The target was a DUF3223 domain-containing protein from Hyphomicrobiales.

Target sequence: MPVKIGSESFRTKKDAIRHCRAILYRQPLETEIEGEDAEFVHAVFNLRTDKVAELGTRTIVRFLRKLHRHNTPGFFAELSDGTFLDFSFMKAINTLPRASVAGGAVAADTL

Starting minibinder, the first template: DDDFLDSPGGEPYDKEDLELFVEEMPDPAKIFFRLLKKYKGDPRKILREAKKELKKYHKKHGEPQEEINEVLYLMAQYIKILENQ

The predicted pose of the binder on its target:
Amino acid sequence: MPVKIGSESFRTKKDAIRHCRAILYRQPLETEIEGEDAEFVHAVFNLRTDKVAELGTRTIVRFLRKLHRHNTPGFFAELSDGTFLDFSFMKAINTLPRASVAGGAVAADTL
Amino acid sequence: DDDFLDSPGGEPYDKEDLELFVEEMPDPAKIFFRLLKKYKGDPRKILREAKKELKKYHKKHGEPQEEINEVLYLMAQYIKILENQ
């Protein structure tokens, strides 16, 4: 069963993770994620309902490839108040149902 | 010392996240589990040796060298879970 994120479908969570990592490393770190990549990364962010809730009244200005402490790369959202909010795409993808069963009722709510 | 063990470099990972690491990156996970066994509770040695082997692995397979720290972070999170069980 495919894993759907935004307008993209993947055969497995592994393929979705590979796509996220491709976006993360497509350009040098500390650069903006632009265009279709930004649209996809926004869809990934929206899977993280805890991070969406954390936004409060702030809005997302852009997405970035940035380094955490210890030079660990990841996705960040730059917010309207000038602060940054990190979010793990691995955690985001892990919220999606596995394709281990024939779908059932849960498949209708995967977004 | 190795900063990966002293404080998080990103969001903390739980057991489900680390299972996904093992499933989605089987060759890095294989390296990690061999080193865990070999160096029996010496986390800093494990991570130093993992870094060396990950450099070779990423070069051989054309993987981005920049992701080594991402993988080392996952390995450090796994070690912390094992130490707290």

All structures and binding effects described here were predicted; none was measured.

## Design 1: E16T/E24W

In the binder's first helix, E16 grazed target N94, while E24 lay against target K14 and I17 and hydrogen-bonded to the K14 backbone. The predicted call on E16T/E24W was greatly reduced binding. No reliable complex emerged, so the template was kept. Tryptophan may have been too bulky, and both replacements removed negative charge near a basic surface.

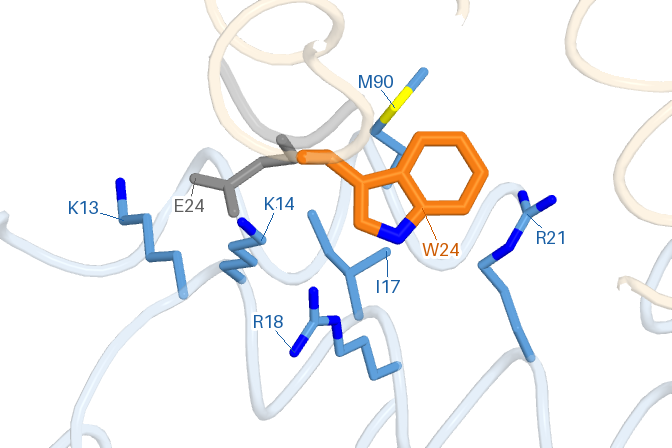
E24W overlaid on the template's pose, with the old side chain gray, the new one orange, and target K13, K14, I17, R18, R21 and M90 blue. Each close-up shows one of several predicted models, with close polar atoms joined by dashes; the discussion ignores those that don't recur across predictions.

## Design 2: F4A/E67I

Binder loop residue F4 rested on target H70, and E67, in the fourth helix, touched target Y25 and formed a salt bridge with R21. In this binder, F4A/E67I was predicted to reduce binding sharply. The binder could not be placed with confidence. Alanine perhaps left H70 uncovered, or branched isoleucine suited the helix poorly.

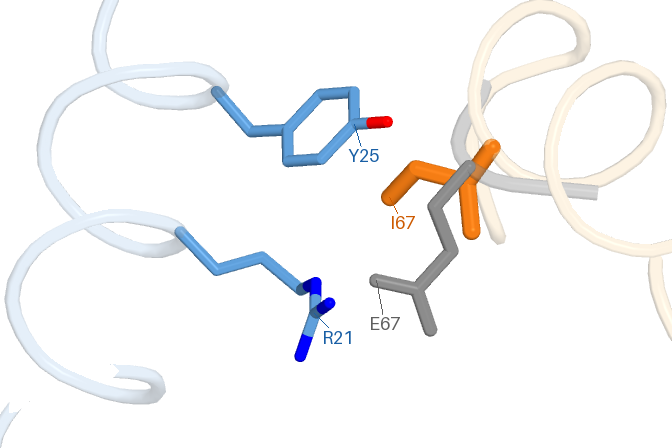
E67I beside target R21 and Y25.

## Design 3: G10Y/E11I

In the binder's N-terminal loop, G10 skimmed target H68 and D86. Its neighbor E11 formed salt bridges with target R48 and K51, hydrogen-bonded to the S88 backbone and touched K91. Per the model, binding after G10Y/E11I fell far below the template's. No dependable pose remained. Isoleucine could make none of glutamate's polar bonds, and losing glycine may have strained the loop.

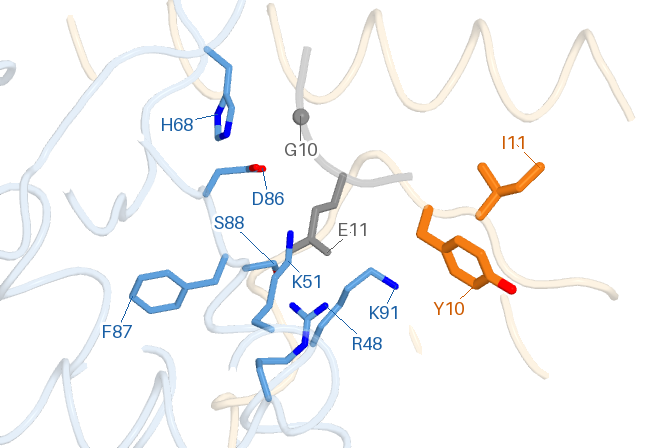
G10Y/E11I overlaid on the template's pose, near target R48, K51, H68, D86 and S88.

## Design 4: E23R/E70A

Binder E23, in the first helix, lightly touched target R98. In the fourth, E70 paired with target R21, hydrogen-bonded to Y25 and contacted P73. The prediction for E23R/E70A was much weaker binding. The new contacts were uncertain, but alanine lacked the bonding carboxylate, and arginine may have repelled target R98.

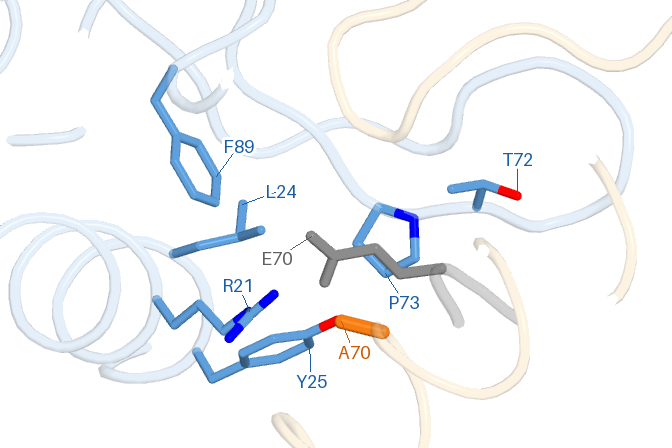
E70A with target R21, Y25 and P73.

## Design 5: D3P/P8L/E11N/E24Y

Binder loop residue D3 shared a backbone hydrogen bond with target H70, and P8 brushed target R69 and H70. E11 bridged target R48 and K51, while E24 met target K14 and I17. Together, the replacements were predicted to weaken binding severely. They yielded no trustworthy complex. Neutralizing E11 was one plausible cause among several.

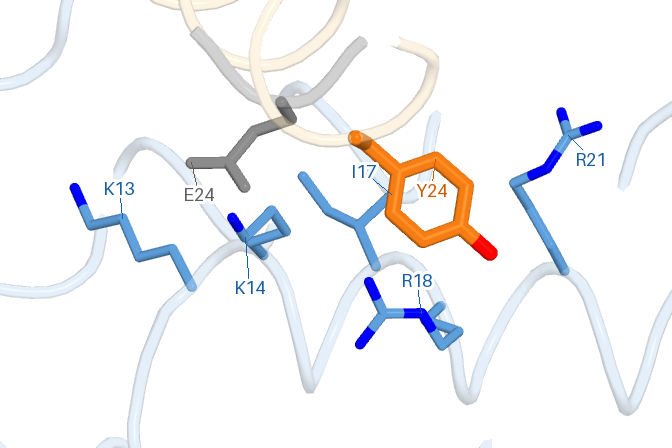
E24Y among target K13, K14, I17, R18 and R21.

## Design 6: P12Y/D17T/N69L/E70W

Binder loop residue P12 and first-helix D17 both engaged target K91, with D17 also bonding to target N94. In the fourth helix, N69 hydrogen-bonded to the target backbone at H70 and N71, and E70 held target R21 and Y25. Modelled binding moved steeply downward from the template. No pose was convincing, possibly because hydrophobic side chains had displaced hydrogen-bonding ones.

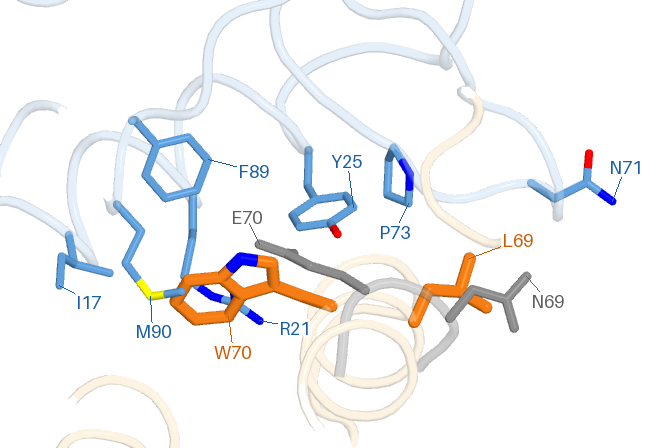
N69L/E70W overlaid on the template's pose, near target R21, Y25, N71 and P73.

## Design 7: Q65K/E67Q

In the binder's fourth helix, Q65 had no lasting target contact, while E67 lay against target Y25 and paired with R21. The predicted call on Q65K/E67Q was greatly enhanced binding, and this design became the template. K65 made no stable contact, and Q67 kept target Y25 but released R21, against which binder E70 now nestled. Relieving crowded negative charge may have helped E70 settle, although neither replacement was tested alone.

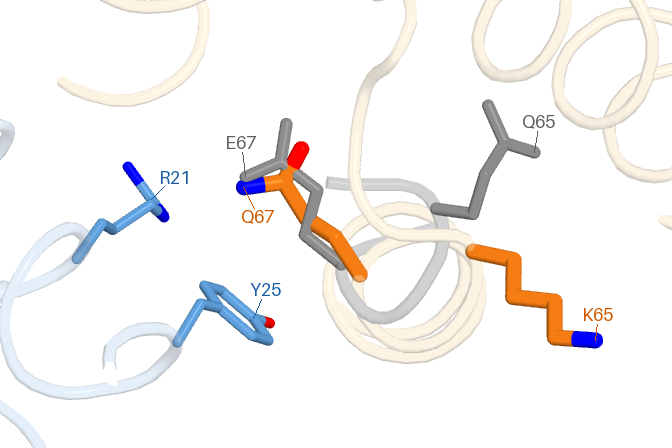
Q65K/E67Q with target R21 and Y25.

## Design 8: F4L/G9R

In the binder's loop, F4 covered target H70, and G9 made a backbone hydrogen bond with target H68. In this binder, F4L/G9R reduced predicted binding. Both contacts survived, and R9 also reached target R69 and hydrogen-bonded to T72. However, binder Y73 shifted from target T72 to H70, while E66 and E70 lost packing against target L29 and R21, respectively. Arginine's gains may have come at the fourth helix's expense.

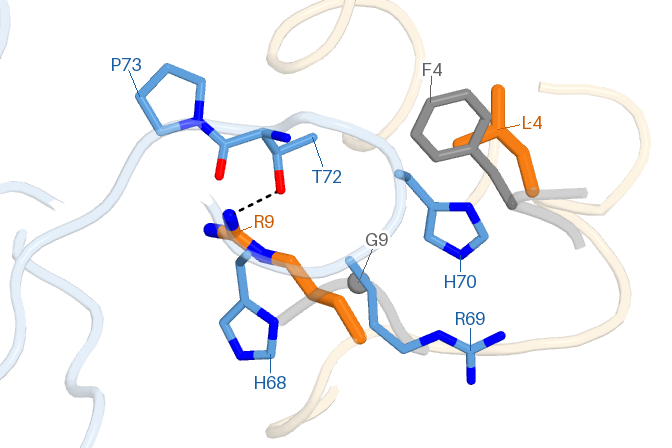
F4L/G9R beside target H68, R69, H70 and T72.

## Design 9: E11Y/D14A/E23D/E70K

The template's E11 formed salt bridges with target R48 and K51, its E23 with R98, and its E70 with R21. Binder loop residue D14 only grazed target K91 and N94. Per the model, binding after these replacements moved far downward. The binder's placement was unresolved. Stripping acids from a basic interface probably hurt, and lysine could have repelled target R21.

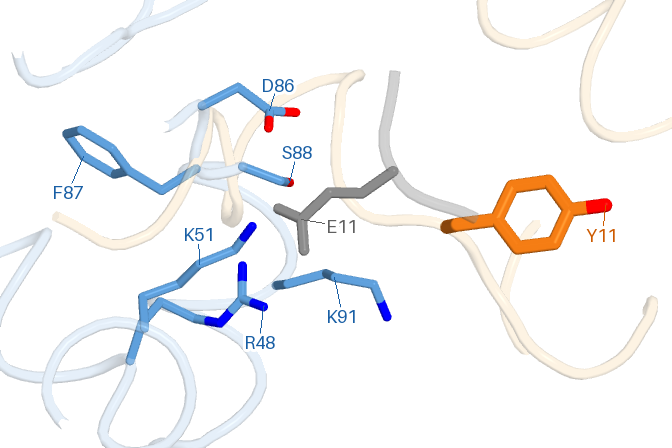
E11Y overlaid on the template's pose, near target R48, K51, S88 and K91.

## Design 10: L20N/E23D

On the binder's first helix, L20 leaned on target K13, I17 and N94, and E23 paired with target R98. The prediction for L20N/E23D was a large loss of binding. No reliable pose was found. Polar asparagine likely suited target I17 poorly, and aspartate may have fallen short of R98.

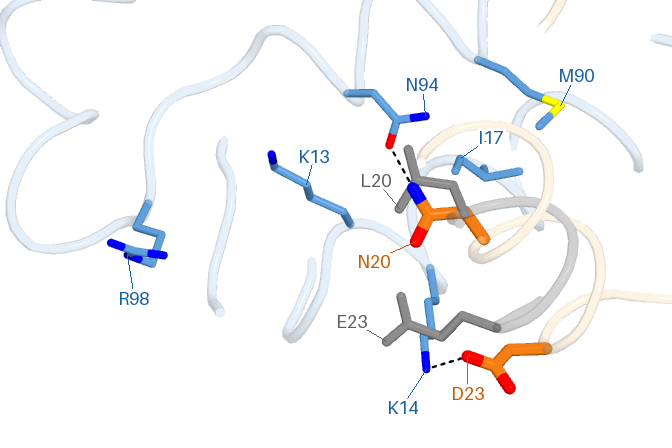
L20N/E23D with target K13, I17, N94 and R98.

## Design 11: S7F/P8E/G9P/E23D

Binder loop residues S7 and G9 made backbone hydrogen bonds with target H70 and H68, respectively. P8 skimmed target R69 and H70, and E23 bridged to target R98. In this binder, the replacements were predicted to cut binding drastically. The geometry was uncertain, but proline, rigid and lacking an amide hydrogen, may have disrupted the loop's backbone pairing.

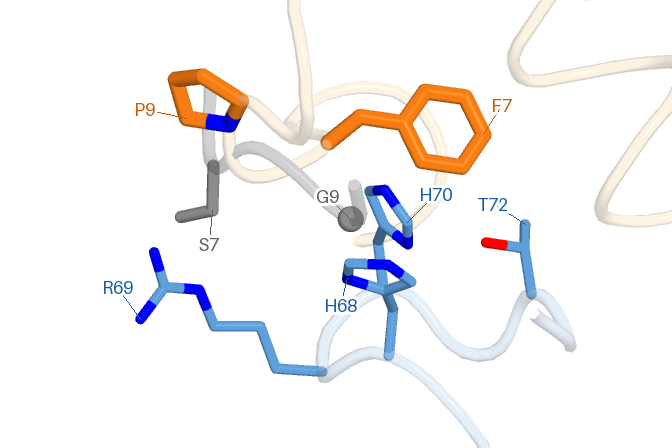
S7F/G9P beside target H68, R69, H70 and T72.

## Design 12: E11D/P64E

Binder E11 reached target R48 and K51 close to the acidic D50 and D86. P64, in the loop before the fourth helix, rested on target Y25. Relative to the template, computed binding after E11D/P64E dropped steeply. No credible complex formed. Aspartate kept the charge but perhaps lacked the reach, and losing proline's ring could also have mattered.

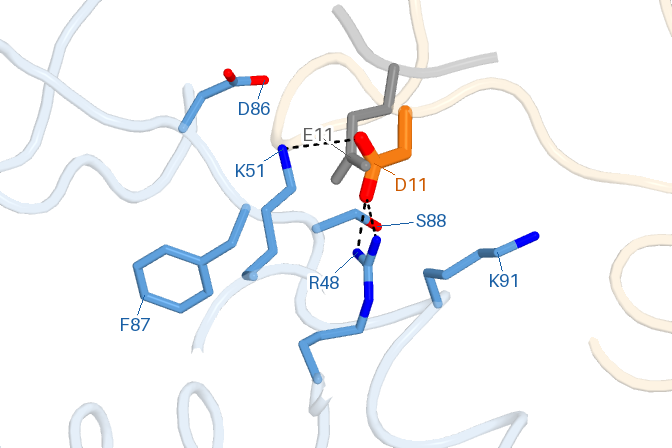
E11D among target R48, K51, D86 and S88.

## Design 13: D1S/E23D

The binder's terminal D1 had no consistent partner, whereas E23 paired with target R98. The predicted call on D1S/E23D was much weaker binding. S1 remained unengaged, and D23 exchanged the salt bridge for a backbone hydrogen bond with target K14. The shortened acid was the likelier cause, and may also have burdened the earlier designs containing it.

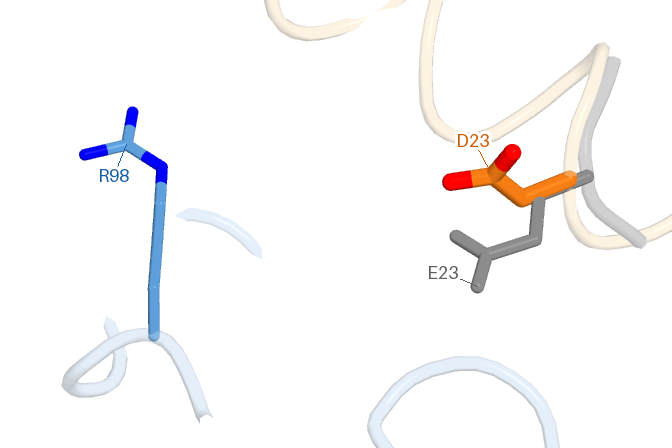
E23D with target R98.

## Design 14: D1N/E24L/P64L/Q67M

In the template, D1 was unengaged, P64 and Q67 touched target Y25, and E24 lay along target K14, I17 and R18 while pairing with R21. These replacements were predicted to reduce binding greatly. N1 stayed free and M67 retained target Y25, but L64 lost it. L24 kept only target K14 and I17. Elsewhere, binder E66 gained target P73, and L20 lost target K13. The missing salt bridge and proline contact probably outweighed any hydrophobic gain.

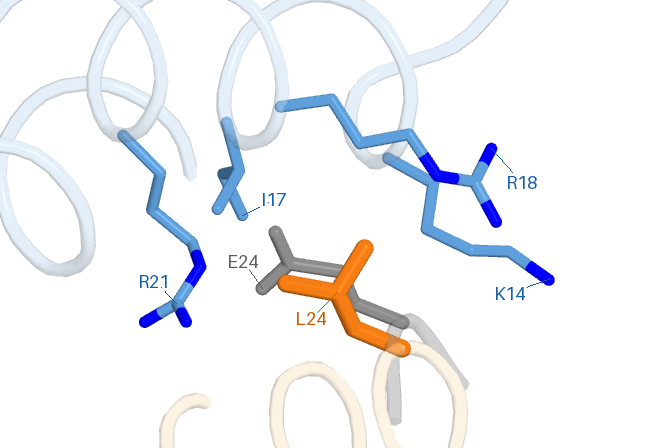
E24L beside target K14, I17, R18 and R21.

## Design 15: D3S/L20A/E23G/Y73F

Binder D3 bonded to target H70, L20 touched target K13, I17 and N94, E23 paired with target R98, and fourth-helix Y73 met target T72. Per the model, binding sank far below the template's. No pose could be trusted. Alanine offered less packing surface, and glycine may have loosened the first helix besides removing a charge.

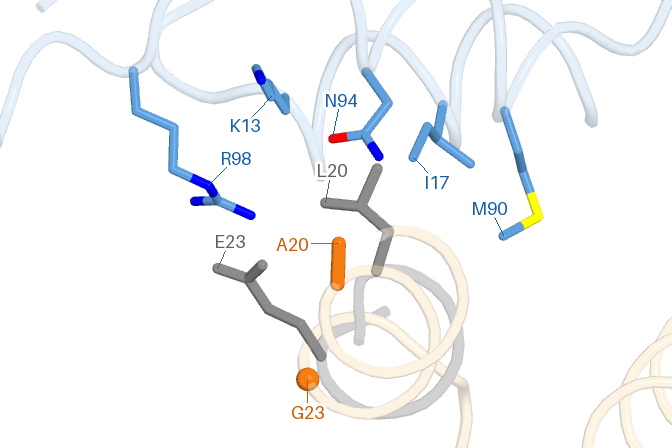
L20A/E23G overlaid on the template's pose, near target K13, I17, N94 and R98.

## Design 16: P12E/D17E/F21W/P28H

Binder P12 shared a backbone hydrogen bond with target K91, and D17 bonded to target K91 and N94. First-helix F21 brushed target M90, while second-helix P28 had no regular partner. The predicted call was enhanced binding, and this design became the template.

E12 preserved the backbone bond. E17 kept the salt bridge and lay against target K91 and N94, giving up the hydrogen bond to N94. W21 only grazed target R21 and M90, H28 stayed unengaged, and binder E66 gained target Y25. Glutamate's extra length at position 17 may have improved packing, but no replacement could be credited individually.

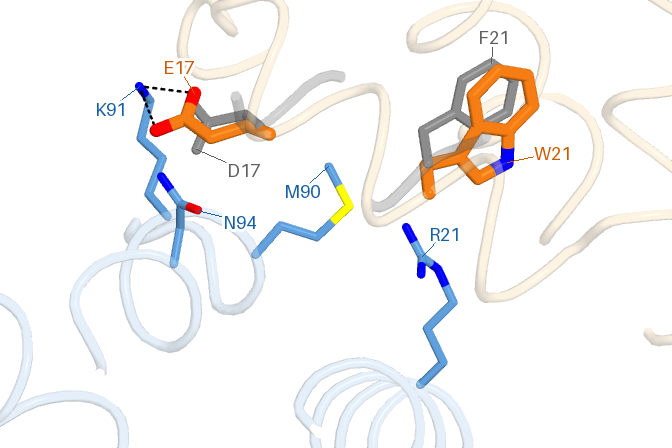
D17E/F21W with target R21, M90, K91 and N94.

## What the predictions favored

Design 16 was the best overall, carrying P12E/D17E/F21W/P28H/Q65K/E67Q. Its complex was modelled with confidence, and its predicted binding far exceeded the starting binder's.

Final sequence: DDDFLDSPGGEEYDKEELELWVEEMPDHAKIFFRLLKKYKGDPRKILREAKKELKKYHKKHGEPKEQINEVLYLMAQYIKILENQ

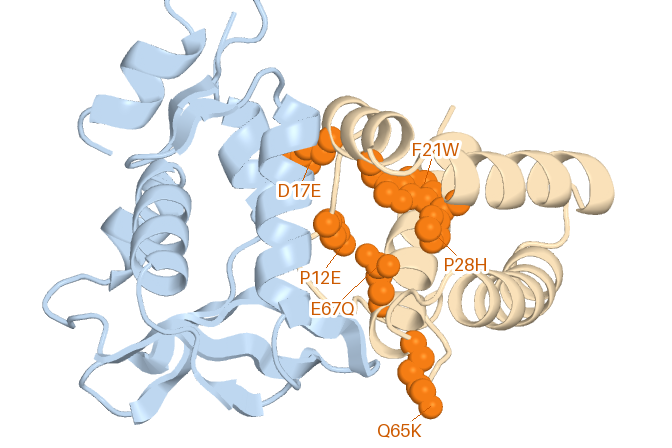
The final complex, with the target pale blue, the binder pale orange and side chains that differ from the start as orange spheres.

The predictions favored glutamates facing the target's basic residues: binder E11 for R48 and K51, E17 for K91, and E24 and E70 for R21. They also favored keeping E23, although its bridge to target R98 was not among the final contacts. Neutral glutamine suited position 67, at least alongside K65.

The preferred packing placed binder L20 on target I17, Y13 and L74 on target M90, and P64 on target Y25. Along target residues 68 to 72, the best design retained aromatic F4 and Y73, small S7 and G9, and hydrogen-bonding N69.

Because replacements always came in groups, these preferences remained inferences. With that caution, the predictions argued against shortening or removing the glutamates at binder positions 11, 23, 24 and 70, putting bulky or rigid residues at the loop glycines, and giving up L20 or P64.